The target is the C-terminal domain-containing protein related to Mg chelatase from an unclassified member of the Cyanobacteriota, and the sequence shown may be just one domain of it.

Target sequence: MIEFPLPTAAARQTLWQQAIPADLNLDRQVRWARLAKLPLSGGEIMALAQTAIALAQQSDPPLLTLAHLKQSLALHQPGLAWPSQRKPPPHP

The binder is a nanobody of 122 residues, numbered sequentially rather than by an antibody scheme.

Starting design: QVQLQESGGGLVQAGDSLRLSCTTSGSISSFKVMGWFRQAPGEEREFGASITSTGRTNYADSVKGRFTISRDNAKNTVYLQMNSLKAEDTAVYYCAASKYYASYWADDYDYWGQGTQVTVSS

Modelled complex:
């Protein structure tokens, strides 16, 4: 039996980036490497991405935000916590 | 095995302009996004600008209005025109590319140049 039930984090990052049209603007808070830490199958990623894109397209102008991704995650995978963002370096 | 090569860095005075170039060893059309990041000593690599294959641009707030990213597909080259340079623009500037959508975060890009130093004296 082959024991690869989920894509690796690197493969998941590629799937997120493939799912999003390049002509859809991205809010600054969206970071694919962080979403890649969610333990999702390729099918789950595609479903989450499709819902988030649909939410983003309701905005005028369309913009994919962290809120859209959080809403999609809550709909598709309500038990998973949102991954935290890296803090910027402290400077005076 | 695509390689990115930056050029055009150097020492300039505050208020000066400088143009960076990034040439790819393969066709630039293989990338959905190319961009410029910069890293000052003791800091993390930070986003400067990006350009998609369709020509859509994004800029960090700290450079918006002063920097312009552009691409020349025939020359397989991306440019960063930097105007009104300030001492805080001093950094190593890195060209980055991704075959998939990436924007503001360095760890979303898979291909990187070696970097070119830009130093702005006041």

The site runs from target Gln13 to Ala33, covering two helical stretches and the loop between them, and the binder meets it mainly through CDR3. Every structure and binding outcome here is a computational prediction, not a measurement.

Each trial alters the baseline, meaning the best design so far, which is initially the starting design. Substituted residues are always the binder's, and the residues they contact are the target's.

Q: Trp105 in CDR3 hydrogen-bonds to the backbone of target Arg28 and Val30 and rests against Arg31. If we make W105Y, do we lose predicted affinity?

A: Yes, predicted affinity falls. The variant has no reliable binding pose, perhaps because tyrosine cannot reproduce the indole's broad face and the position of its NH donor.

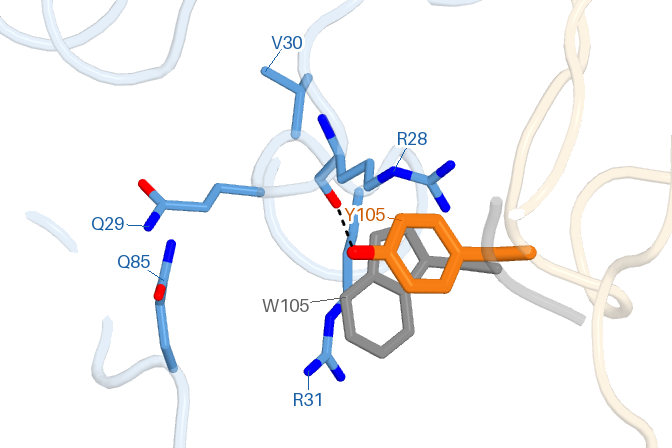
W105Y near target Arg28, Val30 and Arg31, with the old side chain gray, the new one orange and the target's residues blue. In every panel, a dashed line is a polar contact in that particular model; the text follows the consensus of the predictions, so the two can differ.

Q: In CDR3, Tyr104 lies against target Asp27 and Arg28, while Asp108 hydrogen-bonds to Gln17 and the backbone of Trp32 and Ala33. With Y104N and D108E, is binding predicted to be tighter or looser?

A: Looser, in the model, with no dependable pose. Losing the ring or lengthening the acid could each be responsible.

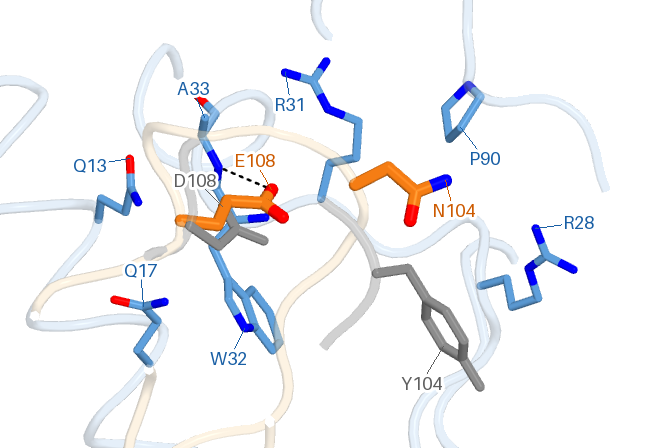
Y104N and D108E with target Gln17, Arg28, Trp32 and Ala33.

Q: Tyr59 in CDR2 uses its backbone to hydrogen-bond to target Arg28. Does Y59F hurt or help predicted binding?

A: Neither; predicted binding is about the same, and the baseline stays. Phe59 only grazes Arg28, suggesting that neither that bond nor the hydroxyl matters much.

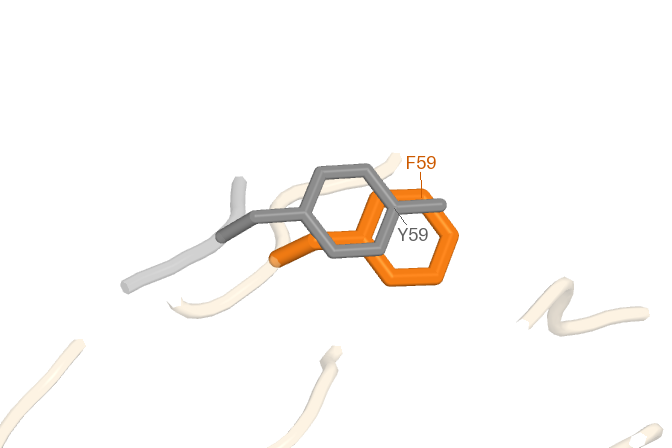
Y59F, with no target residue close enough to be drawn.

Q: Tyr104 sits against target Asp27 and Arg28. Is the computed effect of Y104E on affinity positive, negative or null?

A: Negative, as computed, and the pose becomes uncertain. Glutamate might pair with Arg28, but it gives up the aromatic surface and may be repelled by Asp27.

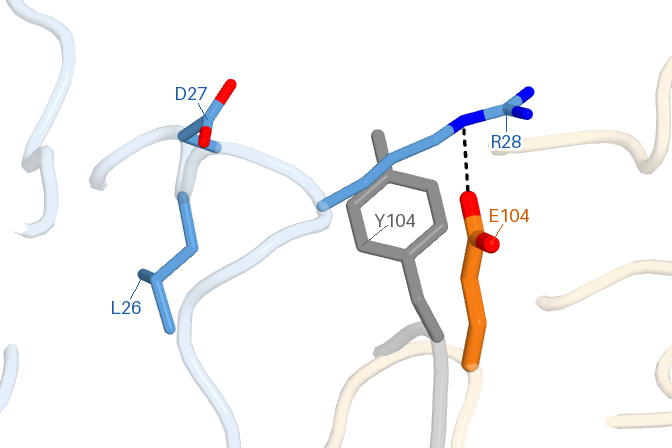
Y104E beside target Leu26, Asp27 and Arg28.

Q: Tyr100 in CDR3 covers target Thr14, Gln17 and Gln18, and Asp108 bonds to the backbone of Trp32 and Ala33. What is the predicted binding outcome of Y100S with D108Q?

A: A predicted reduction, with no trustworthy pose. Serine probably covers too little of the helix, and glutamine is longer than aspartate and uncharged, but their effects cannot be separated.

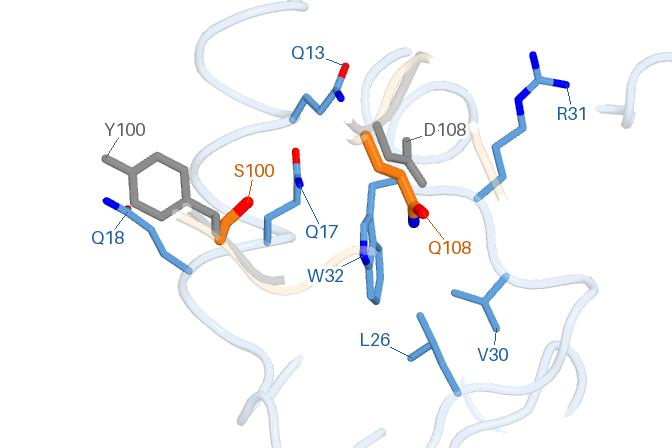
Y100S and D108Q laid onto the baseline's pose, near target Gln17, Gln18 and Trp32.

Q: Ser103 in CDR3 just brushes target Leu26. Is the S103N variant predicted to bind more strongly than the baseline?

A: No, it is predicted to be weaker, and its placement is unclear. So faint a contact does not explain this; the binder's loop may need a small residue here.

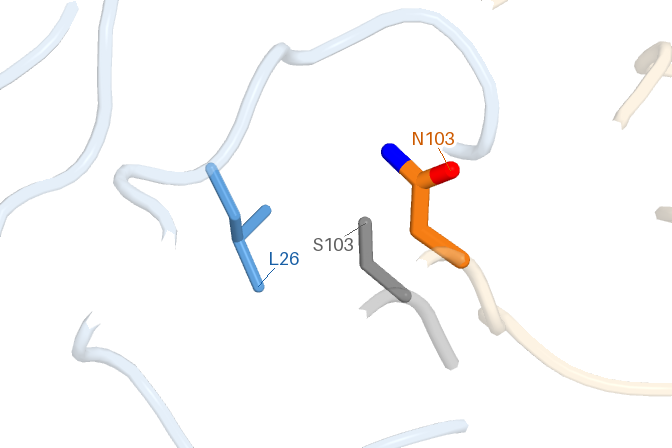
S103N next to target Leu26.

Q: Ser103 skims target Leu26, while Asp107 in CDR3 forms a salt bridge with Arg31, bonds to Gln13 through its backbone and touches Ala33. If we make S103F and D107Q, do we lose predicted affinity?

A: Yes, modelled affinity drops, and no convincing pose emerges. Glutamine cannot form the salt bridge, and phenylalanine may crowd the loop; either could be the cause.

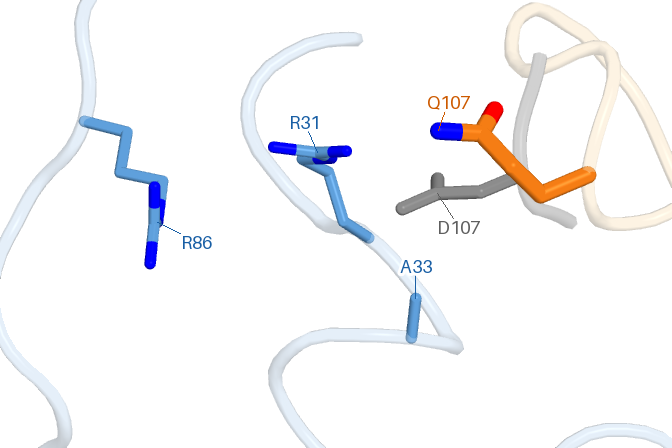
D107Q with target Arg31, Ala33 and Arg86.

Q: Tyr101 in CDR3 nestles among target Ile20, Pro21, Ala22, Leu24 and Leu26, hydrogen-bonding to the Leu24 backbone, while its own backbone bonds to Gln17 and Trp32. Is Y101E expected to bind more tightly or more loosely?

A: More loosely, by prediction, without a settled pose. A carboxylate probably suits this pocket poorly, since it buries a charge and cannot donate hydrogen bonds to backbone carbonyls.

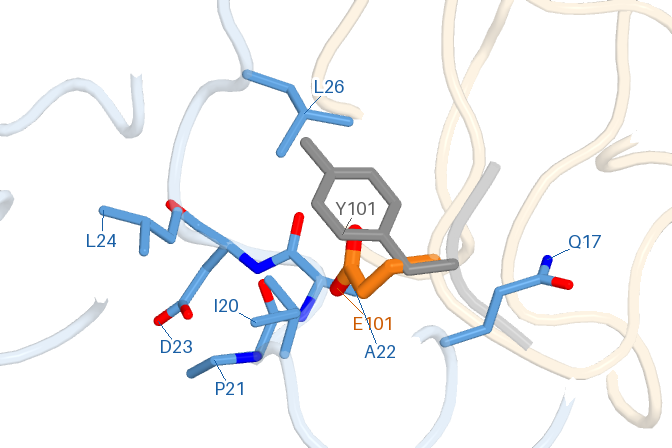
Y101E laid onto the baseline's pose, among target Ile20, Pro21, Ala22, Leu24 and Leu26.

Q: Tyr100 lies over target Thr14, Gln17 and Gln18, and Tyr104 against Asp27 and Arg28. Do Y100F and Y104W together hurt or help predicted binding?

A: They help predicted binding, and both enter the baseline. Phe100 keeps the same partners, while Trp104 rests on Arg28 and adds a hydrogen bond to the Leu26 backbone. That bond is a plausible reason, though neither substitution is tested alone.

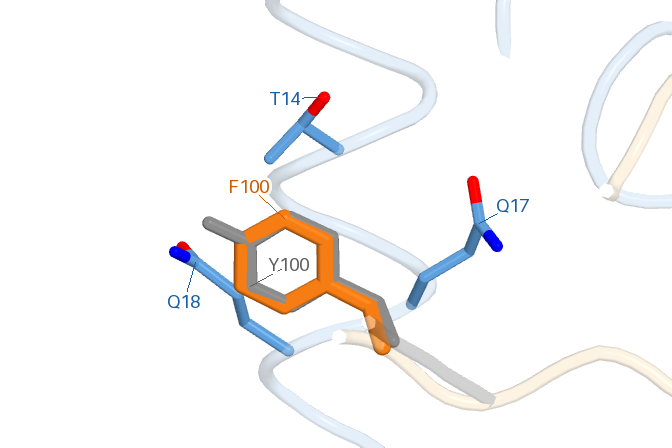
Y100F against target Thr14, Gln17 and Gln18.

Q: Tyr59 now only grazes target Arg28, and Asp107 keeps its salt bridge to Arg31. Is the computed effect of Y59L with D107L positive, negative or null?

A: Strongly negative, as computed, with no reliable pose. Leucine cannot pair with the charge of Arg31, although the change at 59 may also contribute.

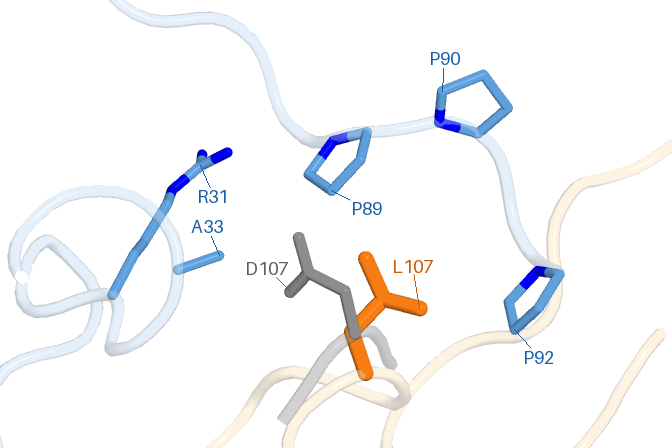
D107L near target Arg31 and Ala33.

Q: Asn58 in CDR2 scarcely reaches target Asn25, while Asp108 bonds to the backbone of Trp32 and Ala33. What is the predicted outcome of N58Y with D108F?

A: A large predicted reduction, leaving the pose in doubt. Phenylalanine is bulky and cannot replace aspartate's hydrogen bonds, a likely cost that this pair does not isolate.

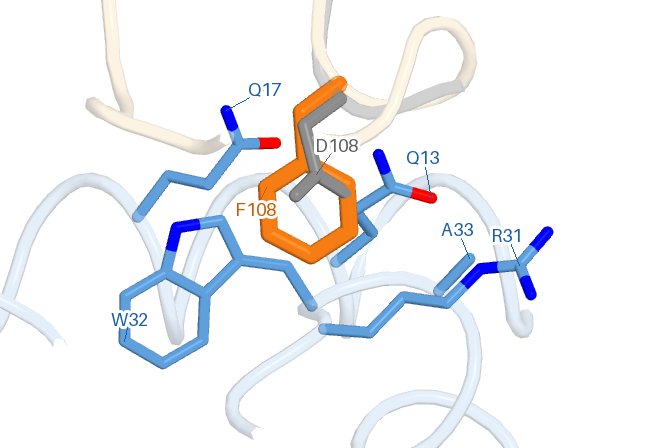
D108F laid onto the baseline's pose, by target Gln17, Arg31, Trp32 and Ala33.

Q: Arg56 in CDR2 touches target Asp23 and hydrogen-bonds to Asn25 and the Ala22 backbone, while Ser98 in CDR3 brushes Gln17. Is the variant with R56Y and S98R predicted to be a stronger binder?

A: No, it is predicted to be far weaker, with no dependable pose. Tyrosine removes a flexible, positive donor beside Asp23, and arginine may be too large at 98.

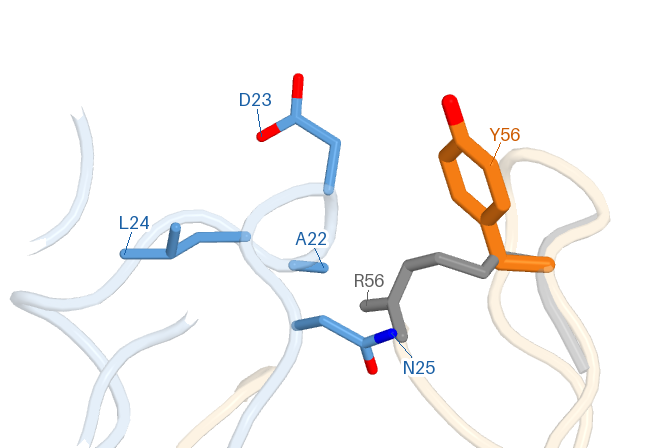
R56Y laid onto the baseline's pose, along target Ala22, Asp23, Leu24 and Asn25.

Q: Tyr101 fills the pocket in the target's loop, and Trp105 bonds to the backbone of Arg28 and Val30. If we make Y101W and W105F, do we lose predicted affinity?

A: Yes, predicted affinity falls sharply, and the binder finds no clear placement. Tryptophan may overfill the pocket, while phenylalanine has no side-chain donor to offer at 105.

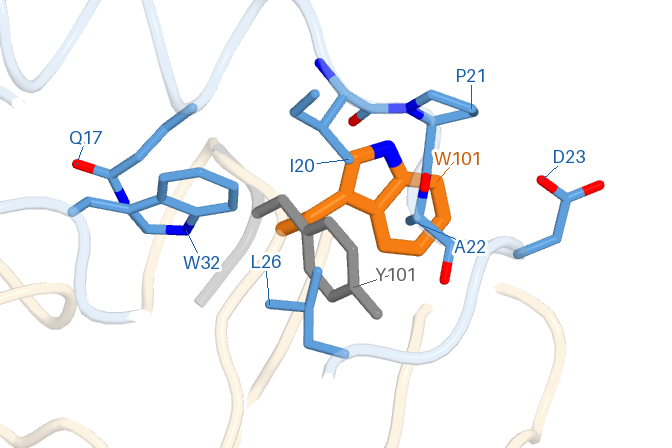
Y101W laid onto the baseline's pose, among target Ile20, Pro21, Ala22, Leu26 and Trp32.

Q: Trp105 leans on target Arg31, and Asp107 pairs with the same arginine's charge. With W105G and D107E, is binding predicted to be tighter or looser?

A: Far looser, in the model, with no credible pose. Glycine removes the whole indole, so this says little about whether the longer acid is tolerated.

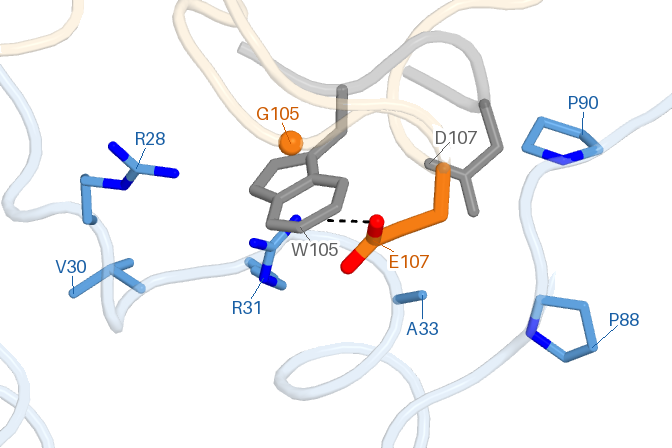
W105G and D107E with target Arg28, Val30, Arg31 and Ala33.

Q: Asn58 makes glancing contact with target Asn25, and Trp105 engages Arg28, Val30 and Arg31. Do N58Y and W105I hurt or help predicted binding?

A: They hurt predicted binding badly, and the pose is unresolved. Isoleucine has neither a flat ring nor a side-chain donor, though Tyr58 may share the blame.

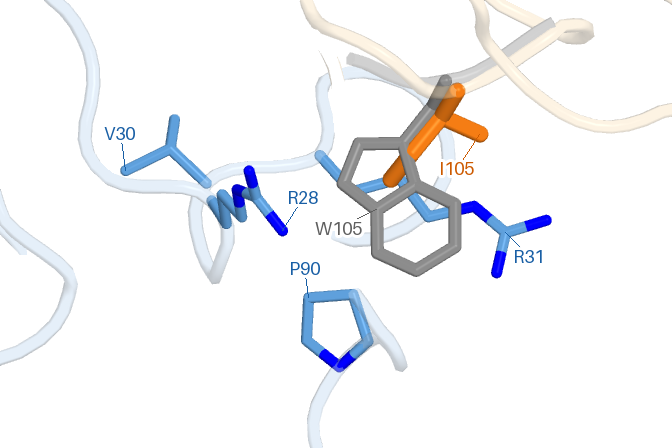
W105I laid onto the baseline's pose, near target Arg28, Val30 and Arg31.

Q: Tyr59 skims target Arg28, and Tyr101 hydrogen-bonds to the Leu24 backbone within its pocket. Is the computed effect of Y59W with Y101F positive, negative or null?

A: Negative, as computed. Trp59 makes no lasting target contact. Phe101 stays in the pocket but loses the Leu24 bond, and binder Asp108 loses its bond to the Trp32 backbone. The missing hydroxyl may matter, though Trp59 cannot be excluded.

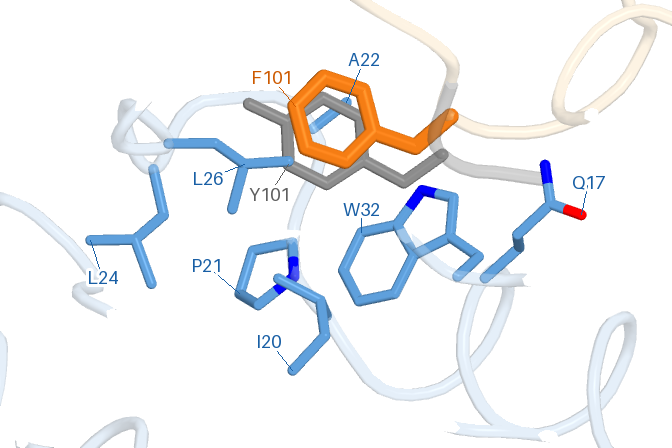
Y101F among target Ile20, Ala22, Leu24, Leu26 and Trp32.

Q: Tyr101 contacts target Ile20, Pro21, Ala22 and Leu26 and bonds to the Leu24 backbone. What is the predicted binding outcome of Y101Q?

A: A large predicted improvement, and Gln101 joins the baseline. It hydrogen-bonds to the backbone of Pro21, Ala22 and Leu24 while touching Ile20, Leu26 and Trp32. Binder Ser103 and Trp104 also settle against Leu26.

The pocket apparently favors a slim, neutral group that can both donate and accept hydrogen bonds. Glutamate has the shape but is charged and lacks a donor, phenylalanine has no polar group, and tyrosine and tryptophan are bulkier and more rigid.

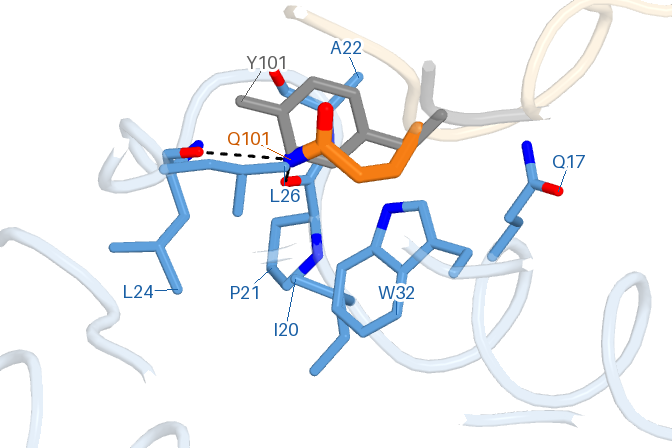
Y101Q among target Ile20, Pro21, Ala22, Leu24, Leu26 and Trp32.

Q: Binder Lys32 in CDR1 touches target Ala22, and Phe100 covers Thr14, Gln17 and Gln18. Is the variant with K32R and F100Y predicted to bind more strongly than the baseline?

A: Yes, it is predicted to be stronger, and both substitutions are kept. Arg32 still touches Ala22, and Tyr100 adds a hydrogen bond to Gln18. Binder Ala102 and Asp108 gain bonds to target Trp32 and Gln13 respectively, while binder Ser103 and Trp104 no longer pack against Leu26. The restored hydroxyl may help, but its share cannot be separated from arginine's.

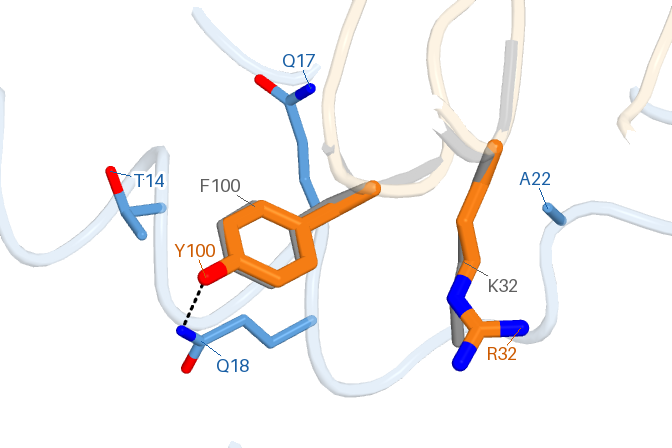
K32R and F100Y with target Thr14, Gln17, Gln18 and Ala22.

This last variant is the best overall. It differs from the start by K32R, Y101Q and Y104W, has a confidently modelled interface and is predicted to bind far better.

Final design: QVQLQESGGGLVQAGDSLRLSCTTSGSISSFRVMGWFRQAPGEEREFGASITSTGRTNYADSVKGRFTISRDNAKNTVYLQMNSLKAEDTAVYYCAASKYQASWWADDYDYWGQGTQVTVSS

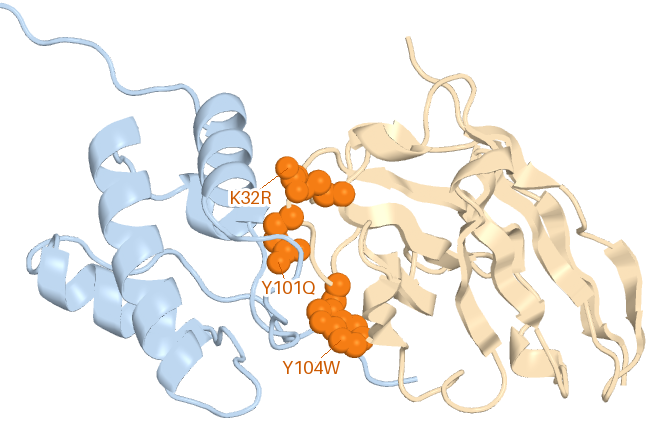
The whole final complex, with the target pale blue, the binder pale orange and side chains that differ from the start as orange spheres.

Against this target, the predictions favor a CDR3 that hydrogen-bonds to exposed backbone. The clearest preference is glutamine at binder position 101, facing target Pro21, Ala22 and Leu24. Around it they favor an aromatic residue at 100 over the helix, a small residue at 103, and tryptophans at 104 and 105 against target Arg28 and Arg31. They also favor keeping Asp107 for its salt bridge and Asp108 for the backbone of target Trp32 and Ala33, though these aspartates are only ever changed alongside another residue.

Outside CDR3, binder Arg32 rests on target Ala22, binder Thr52, Thr54 and Arg56 meet target Asp23, and position 59 accepts tyrosine or phenylalanine. The predictions argue against an acid at 101 or 104, asparagine at 103 and replacing Trp105. With less certainty, they also discourage trading either aspartate for a hydrophobic side chain.